Side-chain edits to an antibody Fv against a putative pre-16S rRNA nuclease

The site poses a problem of mixed chemistry. Its helical surfaces carry glutamates and lysines close together, with leucines and a tyrosine nearby and polar loops at the edges. A binder has to cover the nonpolar groups while accommodating charges of both signs and the polar atoms of the backbone. The target is a putative pre-16S rRNA nuclease from a Flavobacteriales bacterium, and the binder is an antibody Fv. All structures and outcomes here are computed, and none is measured.

Target sequence: MPGKLLAIDFGTKRTGFAITDDLQIIATALTTVPTHKVFEYIEELLLKEKISSFIVGFPKDLKGRNTNSTAHVSSFIKKLQKQYNNIPIFKIDERFTSKIAKQTILSSGVKKNIRKKKELVDKISATIILQSYLDLRH

Starting design: VH: EVQLQQSGTVLARPGASVKMSCEASGYDFARSRMHWLKKRPGQGLEWIGTIIPFNDYISYNQRFKGKAKLTAVTSTSTAYMELSSLTNEDSAVYYCTRTKDEGEFSWALLYWGQGTTLTVSS VL: DIQMTQTTSSLSASLGDRVTISCRASQDIGGRLTWYQQKPDGTVKLLIYYSSKLQSGVPSRFSGSGSGTDYSLTISNLEQEDVANYFCQQSFIYPLTFGGGTKLEIK

Backbone model:
């Protein structure tokens, strides 16, 4: 039974989402939501889509060690697992994903206010997380 | 109008299994959550779990994992709950419920079945 | 799991009174609190959701308030038809959990 992968770039204020097609080949940005609405968004999505796995970006410092951001993401992952205990969760190291997303936006020539830029970065970061997972899998 | 019609009263012996049903009408059964609740006399309601019929996504209360099994058949718009290894503690009224309209993201339970009474006795 | 507590199990009041029923959560539930009325015949009605939003078809004499861990249901101008059991539910996180209820009677 095919299902889509959902990538989550969890932040303390905003959370970005990306999703695959049914064949899990193409990663596409979905949206960015305020973090206090993350679970409401996931609940709505589960009524529309069949999600086979969550892919969560997992920040570490440049030497691969845990940080304060790691603790917040770990708490999120525990809640996510409790809420959706039949959907597997996979972690992806995101040490450089936000930098790559910012460079992609700058190179695209998009002129937006600072809030719209941040939302776009979050969506691109989630897409990079998802693509990283797809690349690691065969 | 939304209606949830539950199956009738069940008398069972300890150790048996029972499968009760909840037939839904008046809404998109496949893409709506259905919740199951347990009510024992003198106690508050307990949430057993939820199912989304079209993708068979299920979340159980940990206290009912292994005890309850939720299923749904979209062609008949019917949800089922099977309770296994029955004990006296399983004697209760069981409700199926549906949340408010999908456009409001709340787990408020607007529509309730009439309840199915299960009595487990030796 | 989030424990929901209604410390008052029964309450007697007179017609026309204003009554308040309390519900406490064991942790902050962000206003995701639902109130139900169960009539003596066993039927259950949703009264209030998101702590203060009135369900369609519910009389305006019902109101809800609260935030964080402490929530209240207020019934103004009490009527005979309000004889029922009132219970709260947190609608914040699975497992969904319920208060033990407050039975309201008219003197």
């Amino acid at each position: 039974m095919p299902g889509k992968l959902l990538a989550i770039d969890f932040g303390t204020k905003r959370t970005g989402f990306a999703i695959t097609d049914d064949l899990q080949i193409i990663a596409t940005a979905l949206t960015t939501v305020p973090t206090h609405k993350v679970f409401e968004y996931i609940e709505e999505l589960l009524l529309k889509e069949k999600i086979s796995s969550f892919i969560v970006g997992f920040p570490k410092d440049l030497k691969g060690r845990n940080t304060n951001s790691t603790a917040h993401v770990s708490s999120f992952i525990k809640k996510l697992q409790k809420q959706y205990n039949n959907i597997p969760i996979f972690k992806i190291d995101e040490r450089f994903t936000s930098k790559i997303a910012k460079q992609t936006i700058l190179s695209s020539g998009v002129k937006k206010n600072i809030r719209k830029k941040k939302e776009l970065v979050d969506k691109i970061s989630a897409t990079i997380i998802l693509q990283s997972y797809l690349d690691l899998r065969h | 109008e939304v209606q949830l019609q539950q199956s009738g009263t069940v008398l069972a012996r300890p150790g048996a299994s029972v499968k009760m049903s909840c037939e839904a009408s008046g809404y998109d059964f496949a893409r709506s959550r259905m919740h199951w609740l347990k009510k024992r006399p003198g106690q508050g309601l307990e949430w057993i779990g939820t199912i989304i019929p079209f993708n068979d996504y299920i979340s159980y209360n940990q206290r009912f994992k292994g005890k309850a099994k939720l299923t749904a058949v979209t062609s008949t718009s019917t949800a089922y709950m099977e309770l296994s290894s029955l004990t006296n503690e399983d004697s209760a009224v069981y409700y199926c419920t549906r949340t408010k309209d999908e456009g409001e993201f709340s787990w408020a339970l607007l529509y309730w079945g009439q309840g199915t009474t299960l009595t487990v006795s030796s | 799991d989030i424990q929901m507590t209604q410390t008052t199990s029964s309450l007697s009041a007179s017609l026309g009174d204003r009554v308040t029923i309390s519900c406490r959560a064991s942790q902050d539930i962000g206003g995701r609190l639902t109130w139900y009325q169960q009539k003596p015949d066993g039927t259950v009605k949703l009264l209030i959701y998101y702590s203060s939003k009135l369900q369609s078809g519910v009389p305006s004499r019902f109101s809800g308030s609260g935030s964080g861990t402490d929530y209240s249901l207020t019934i103004s101008n009490l009527e005979q038809e309000d004889v029922a059991n009132y219970f709260c539910q947190q609608s914040f996180i699975y497992p969904l959990t319920f208060g033990g209820g407050t039975k309201l009677e008219i003197k």

Numbering is sequential along each chain. Binder residues are marked heavy-chain or light-chain, and unmarked residues belong to the target. Each mutant is compared with the baseline, the best design up to that point.

(1) Heavy-chain F105->Y + W107->F vs. the baseline: predicted to be about equivalent. Both positions lie in CDR-H3. Heavy-chain F105 rests against E40 and E44, whereas the tyrosine makes no lasting contact. The phenylalanine at 107 lies against E43 as the tryptophan does, and heavy-chain R33 and light-chain Y94 gain packing on that glutamate. These gains may offset the loss. Neither edit is kept.

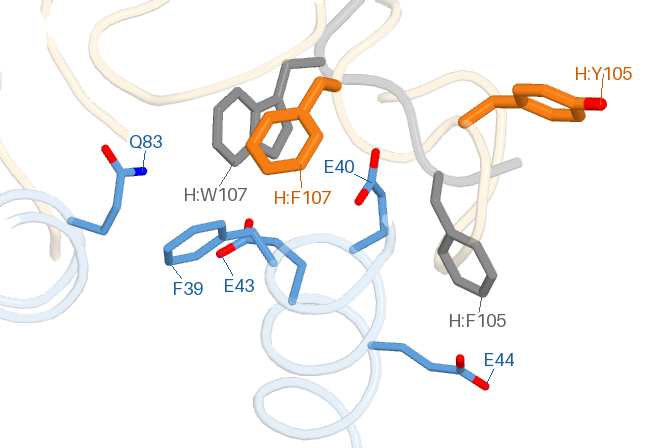
Heavy-chain F105->Y + W107->F near target F39, E40, E43, E44 and Q83, with old side chains gray, new ones orange and target residues blue. Only one of the repeated predictions is pictured each time, with dashes for its possible hydrogen bonds; the text counts only contacts that most of the models share.

(2) Applied to the baseline, heavy-chain N55->D is predicted to disfavor binding strongly. This CDR-H2 asparagine hydrogen-bonds to the backbone of L46 and E49 and touches K50, where a target helix runs into a loop. With aspartate, the model cannot place the binder reliably. Aspartate has nearly the same shape but lacks the amide donor, so it probably presents a negative charge to backbone carbonyls. The asparagine stays.

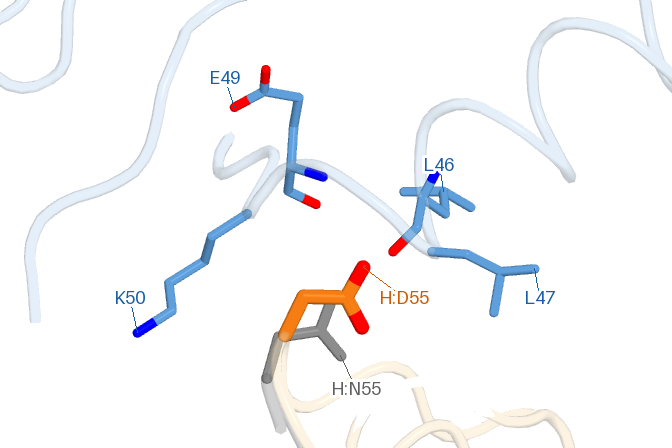
Heavy-chain N55->D, laid onto the baseline pose, with target L46, L47, E49 and K50.

(3) Computed for light-chain Y94->F: tighter binding to the target. In CDR-L3, either residue lies against Q83 and hydrogen-bonds to it through the binder's backbone, so neither contact needs the hydroxyl. The salt bridge from light-chain R32 to E40 is lost in this model. The contacts do not explain the gain, although shedding a hydroxyl could lower the cost of burying the ring. This mutant becomes the baseline.

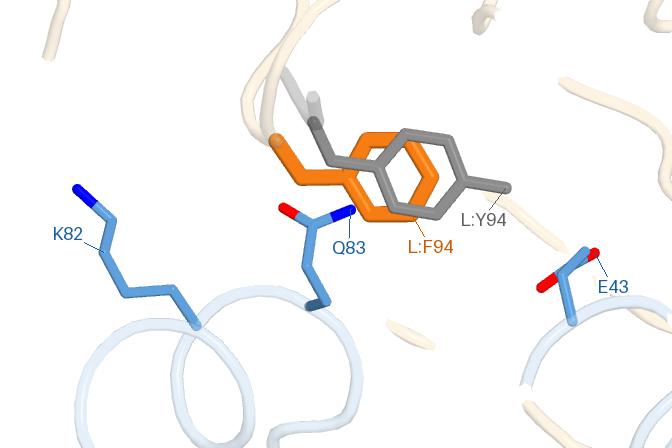
Light-chain Y94->F with target E43, K82 and Q83.

(4) Once heavy-chain F54->H is made, the binder is expected to grip the target about as tightly as the baseline does. Histidine retains this CDR-H2 position's packing on L47, K48 and E49 and adds a hydrogen bond to the L47 backbone. Heavy-chain Y57 gains contact with L46, but heavy-chain R31 loses its own bond to L47. One flat ring appears to substitute for another, with a hydrogen bond exchanged rather than gained. The baseline keeps phenylalanine.

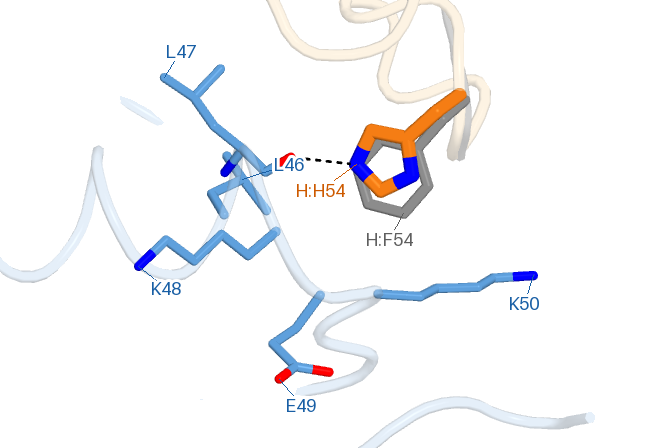
Heavy-chain F54->H with target L46, L47, K48, E49 and K50.

(5) Heavy-chain R33->Q + light-chain F94->M vs. the baseline: far weaker in prediction. Heavy-chain R33, in CDR-H1, forms a salt bridge with E43, and light-chain F94 engages Q83. The mutant yields no dependable bound structure. Glutamine removes the positive charge and methionine replaces a rigid ring with a flexible chain, but this pair alone cannot apportion the damage. Both edits are dropped.

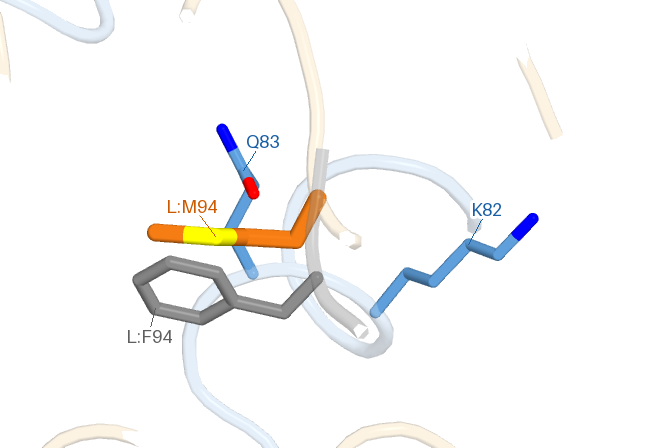
Light-chain F94->M with target K82 and Q83.

(6) Applied to the baseline, heavy-chain R33->V heavily disfavors modelled binding. Valine is short and nonpolar and cannot reproduce the salt bridge to E43, and the model no longer settles on a way of docking. Losing this arginine is therefore enough by itself for a large predicted loss, plausibly because the glutamate is left without its partner. The edit is discarded.

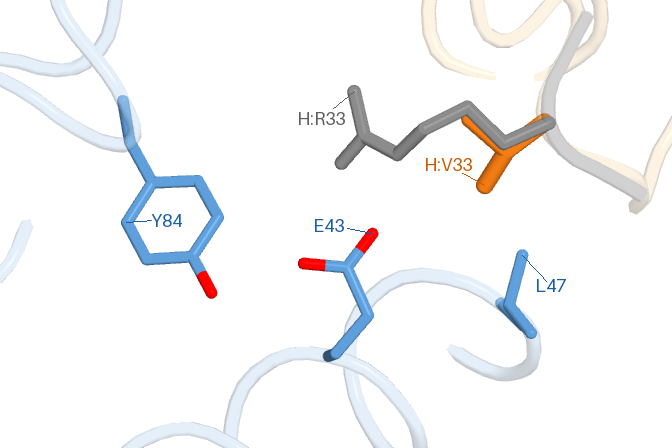
Heavy-chain R33->V with target E43, L47 and Y84.

(7) Computed for heavy-chain S59->Y: much weaker binding to the target. In the baseline, this CDR-H2 serine hydrogen-bonds to N85 in a target loop. With tyrosine, the placement of the binder becomes uncertain. Both side chains carry a hydroxyl, but tyrosine holds it much farther out on a bulky ring, which probably crowds the loop. Serine is retained.

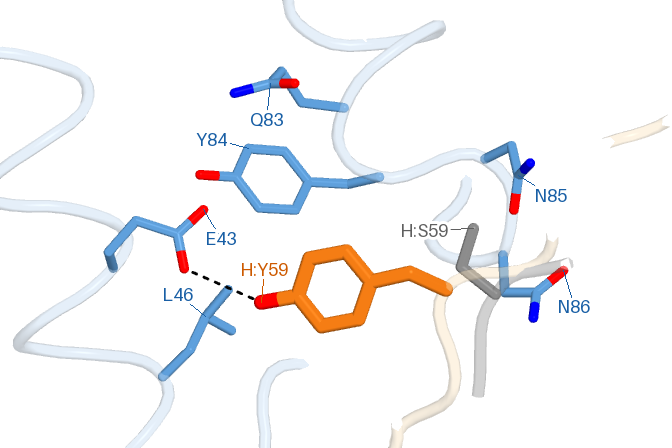
Heavy-chain S59->Y with target E43, L46, Q83, Y84, N85 and N86.

(8) Once heavy-chain R33->N is made, the binder is predicted to grip the target far more loosely than the baseline does. No credible complex emerges to compare with the arginine's salt bridge to E43. Asparagine can donate hydrogen bonds, yet it fares poorly, as valine does. Polarity alone seems insufficient, and the position probably needs charge, reach or both. The baseline is unchanged.

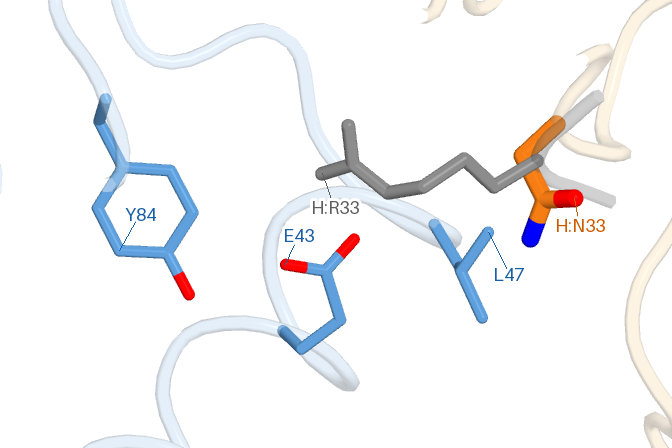
Heavy-chain R33->N with target E43, L47 and Y84.

(9) Heavy-chain R31->T vs. the baseline: computed to be much weaker. This CDR-H1 arginine hydrogen-bonds to the backbone of L47 and K48, at the end of a helix, where carbonyl groups typically lack partners within the helix. The threonine mutant has no well-defined bound arrangement. Its hydroxyl may sit too close to the binder's main chain to reach those carbonyls. The edit is not kept.

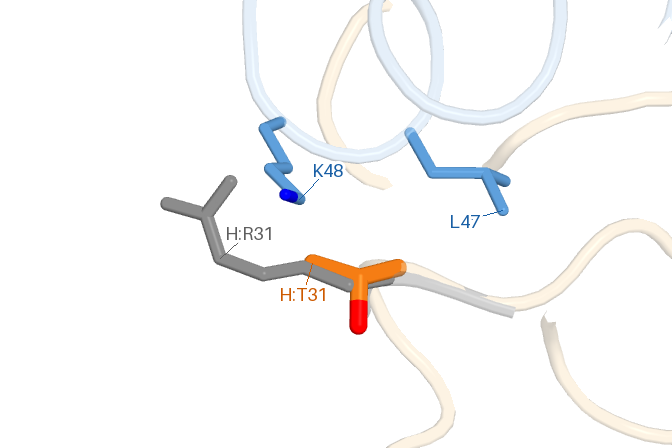
Heavy-chain R31->T with target L47 and K48.

(10) Applied to the baseline, light-chain I93->K is expected to disfavor binding sharply. The CDR-L3 isoleucine nestles against K79, K82 and Q83, and with lysine the model finds no convincing fit. The hydrocarbon stems of the target's lysines can suit a nonpolar neighbor, whereas another positive charge is likely to be repelled by their tips. Isoleucine remains.

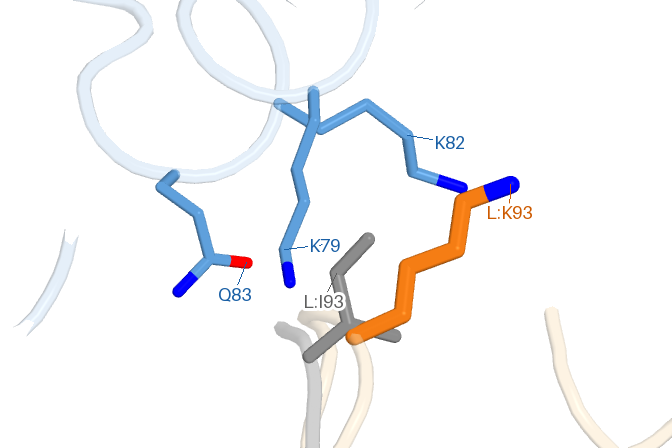
Light-chain I93->K, laid onto the baseline pose, with target K79, K82 and Q83.

(11) Computed for heavy-chain R31->H: stronger binding to the target. Histidine keeps the hydrogen bond to the L47 backbone but not the one to K48, and heavy-chain N55 loses its bond to the L46 backbone. These contacts alone do not account for an improvement. Possibly a rigid, mostly neutral donor suits the helix end better than a flexible cation close to K48. The edit is carried forward into the new baseline.

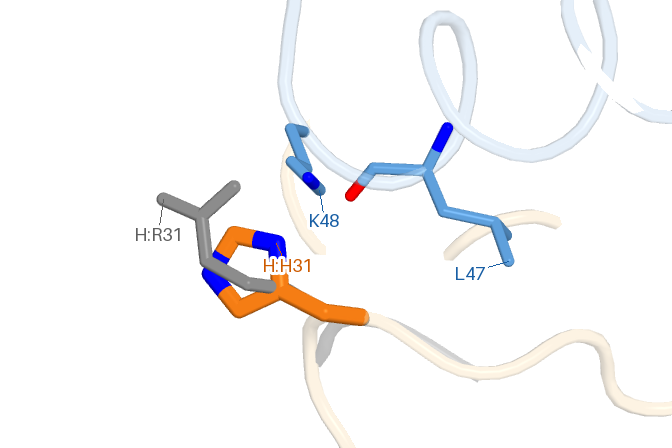
Heavy-chain R31->H with target L47 and K48.

(12) Once heavy-chain H31->L is made, the binder is modelled to hold the target much more loosely than the baseline does. Leucine is of broadly similar size but cannot donate the hydrogen bond to L47, and the complex is no longer predicted with confidence. Taken together, arginine, histidine, threonine and leucine suggest that this position needs a donor with enough reach. Histidine stays.

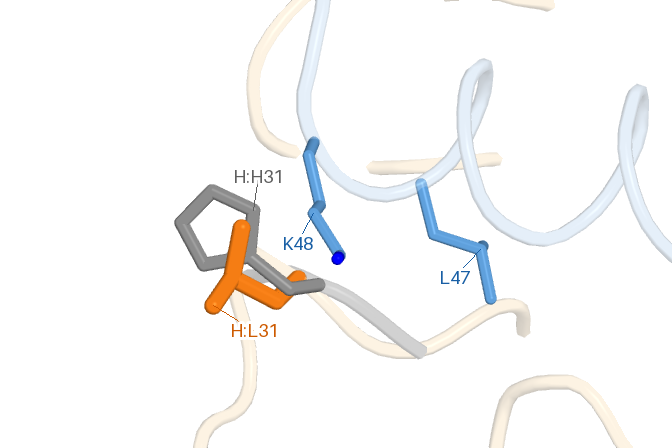
Heavy-chain H31->L, laid onto the baseline pose, with target L47 and K48.

(13) Heavy-chain R33->H + I58->L vs. the baseline: predicted to be far weaker. The baseline has the salt bridge from heavy-chain R33 to E43 and a hydrogen bond from the backbone of heavy-chain I58, in CDR-H2, to N86. The mutant cannot be positioned with any assurance. Leucine could in principle keep a backbone bond, so suspicion falls on the shorter, mostly uncharged histidine, although neither edit is tested alone. Both are dropped.

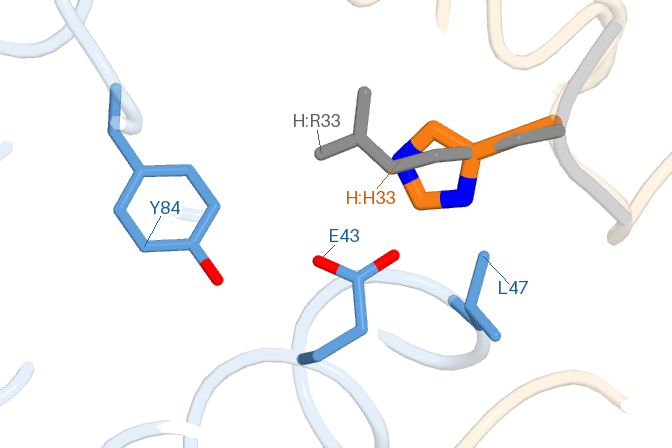
Heavy-chain R33->H, laid onto the baseline pose, with target E43, L47 and Y84.

(14) Applied to the baseline, heavy-chain F105->S + light-chain F92->D favors binding in the prediction. Heavy-chain F105 lies against E40 and E43 in this baseline, and serine gives up that packing. In CDR-L3, light-chain F92 merely leans on K79, whereas aspartate forms a salt bridge with it. Light-chain R32 now sits near the like-charged K79, heavy-chain Y57 loses a bond to the N85 backbone, and light-chain I93 loses contact with Q83. The new ion pair and the removal of a nonpolar ring from beside glutamates are both plausible benefits, but their effects cannot be separated. Both edits enter the baseline.

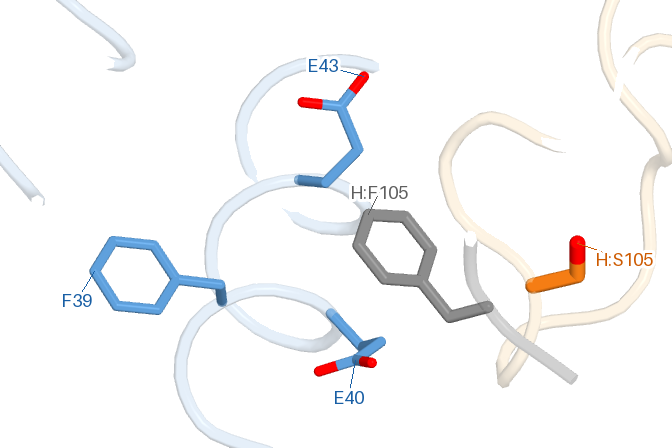
Heavy-chain F105->S with target F39, E40 and E43.

(15) Computed for heavy-chain F54->L: markedly weaker binding to the target. Phenylalanine spans L47, K48 and E49, while leucine touches only K48. Heavy-chain H31 loses its bond to L47, and heavy-chain Y57 leaves Y84 and N86 for L46. New bonds from heavy-chain N55 and Y57 to the E49 backbone do not compensate. Since histidine is tolerated here in an earlier baseline, a flat ring appears to matter more than hydrophobicity. The edit is discarded.

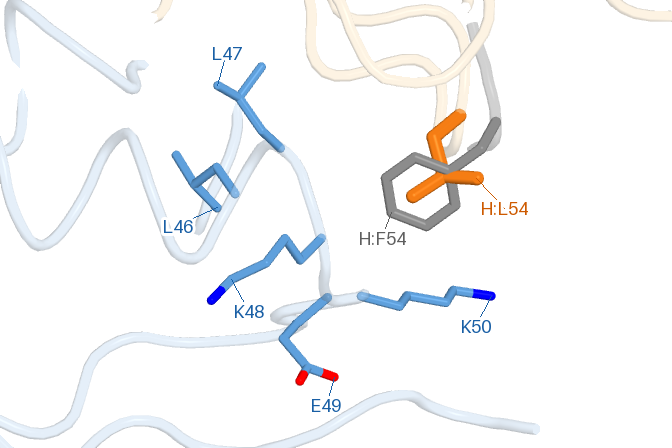
Heavy-chain F54->L with target L46, L47, K48, E49 and K50.

The best design overall is mutant 14, which carries heavy-chain R31->H + F105->S and light-chain F92->D + Y94->F. It is predicted to bind far better than the starting design, and its interface is modelled with confidence.

Final design: VH: EVQLQQSGTVLARPGASVKMSCEASGYDFAHSRMHWLKKRPGQGLEWIGTIIPFNDYISYNQRFKGKAKLTAVTSTSTAYMELSSLTNEDSAVYYCTRTKDEGESSWALLYWGQGTTLTVSS VL: DIQMTQTTSSLSASLGDRVTISCRASQDIGGRLTWYQQKPDGTVKLLIYYSSKLQSGVPSRFSGSGSGTDYSLTISNLEQEDVANYFCQQSDIFPLTFGGGTKLEIK

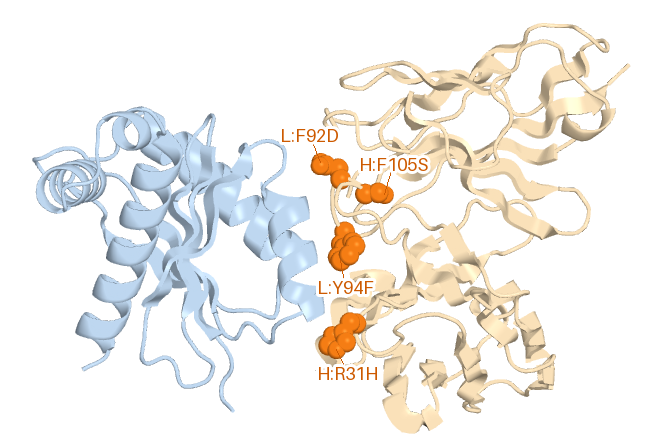
The whole final complex, with the target pale blue, the binder pale orange and the side chains that differ from the start as orange spheres.

On the acidic face of the site, the predictions favor arginine at heavy-chain 33, paired with E43. Heavy-chain W107 also covers E43, and light-chain R32 and Y50 engage E40, while heavy-chain 105 can do without a ring, at least alongside light-chain D92. At the helix end, they favor a donor such as histidine at heavy-chain 31 and a flat ring at heavy-chain 54, with heavy-chain I52 against L46 and L47. Heavy-chain Y57 and the backbone of heavy-chain I58 hold the loop around N86. On the basic face, the favored design pairs light-chain D92 with K79 and light-chain D1 with K82, places nonpolar light-chain I93 against both lysines, and sets light-chain F94 on Q83. The predictions disfavor replacing heavy-chain R33, a short or nonpolar side chain at heavy-chain 31, leucine at heavy-chain 54, an acid in place of heavy-chain N55, a bulky ring at heavy-chain 59 and a positive charge at light-chain 93.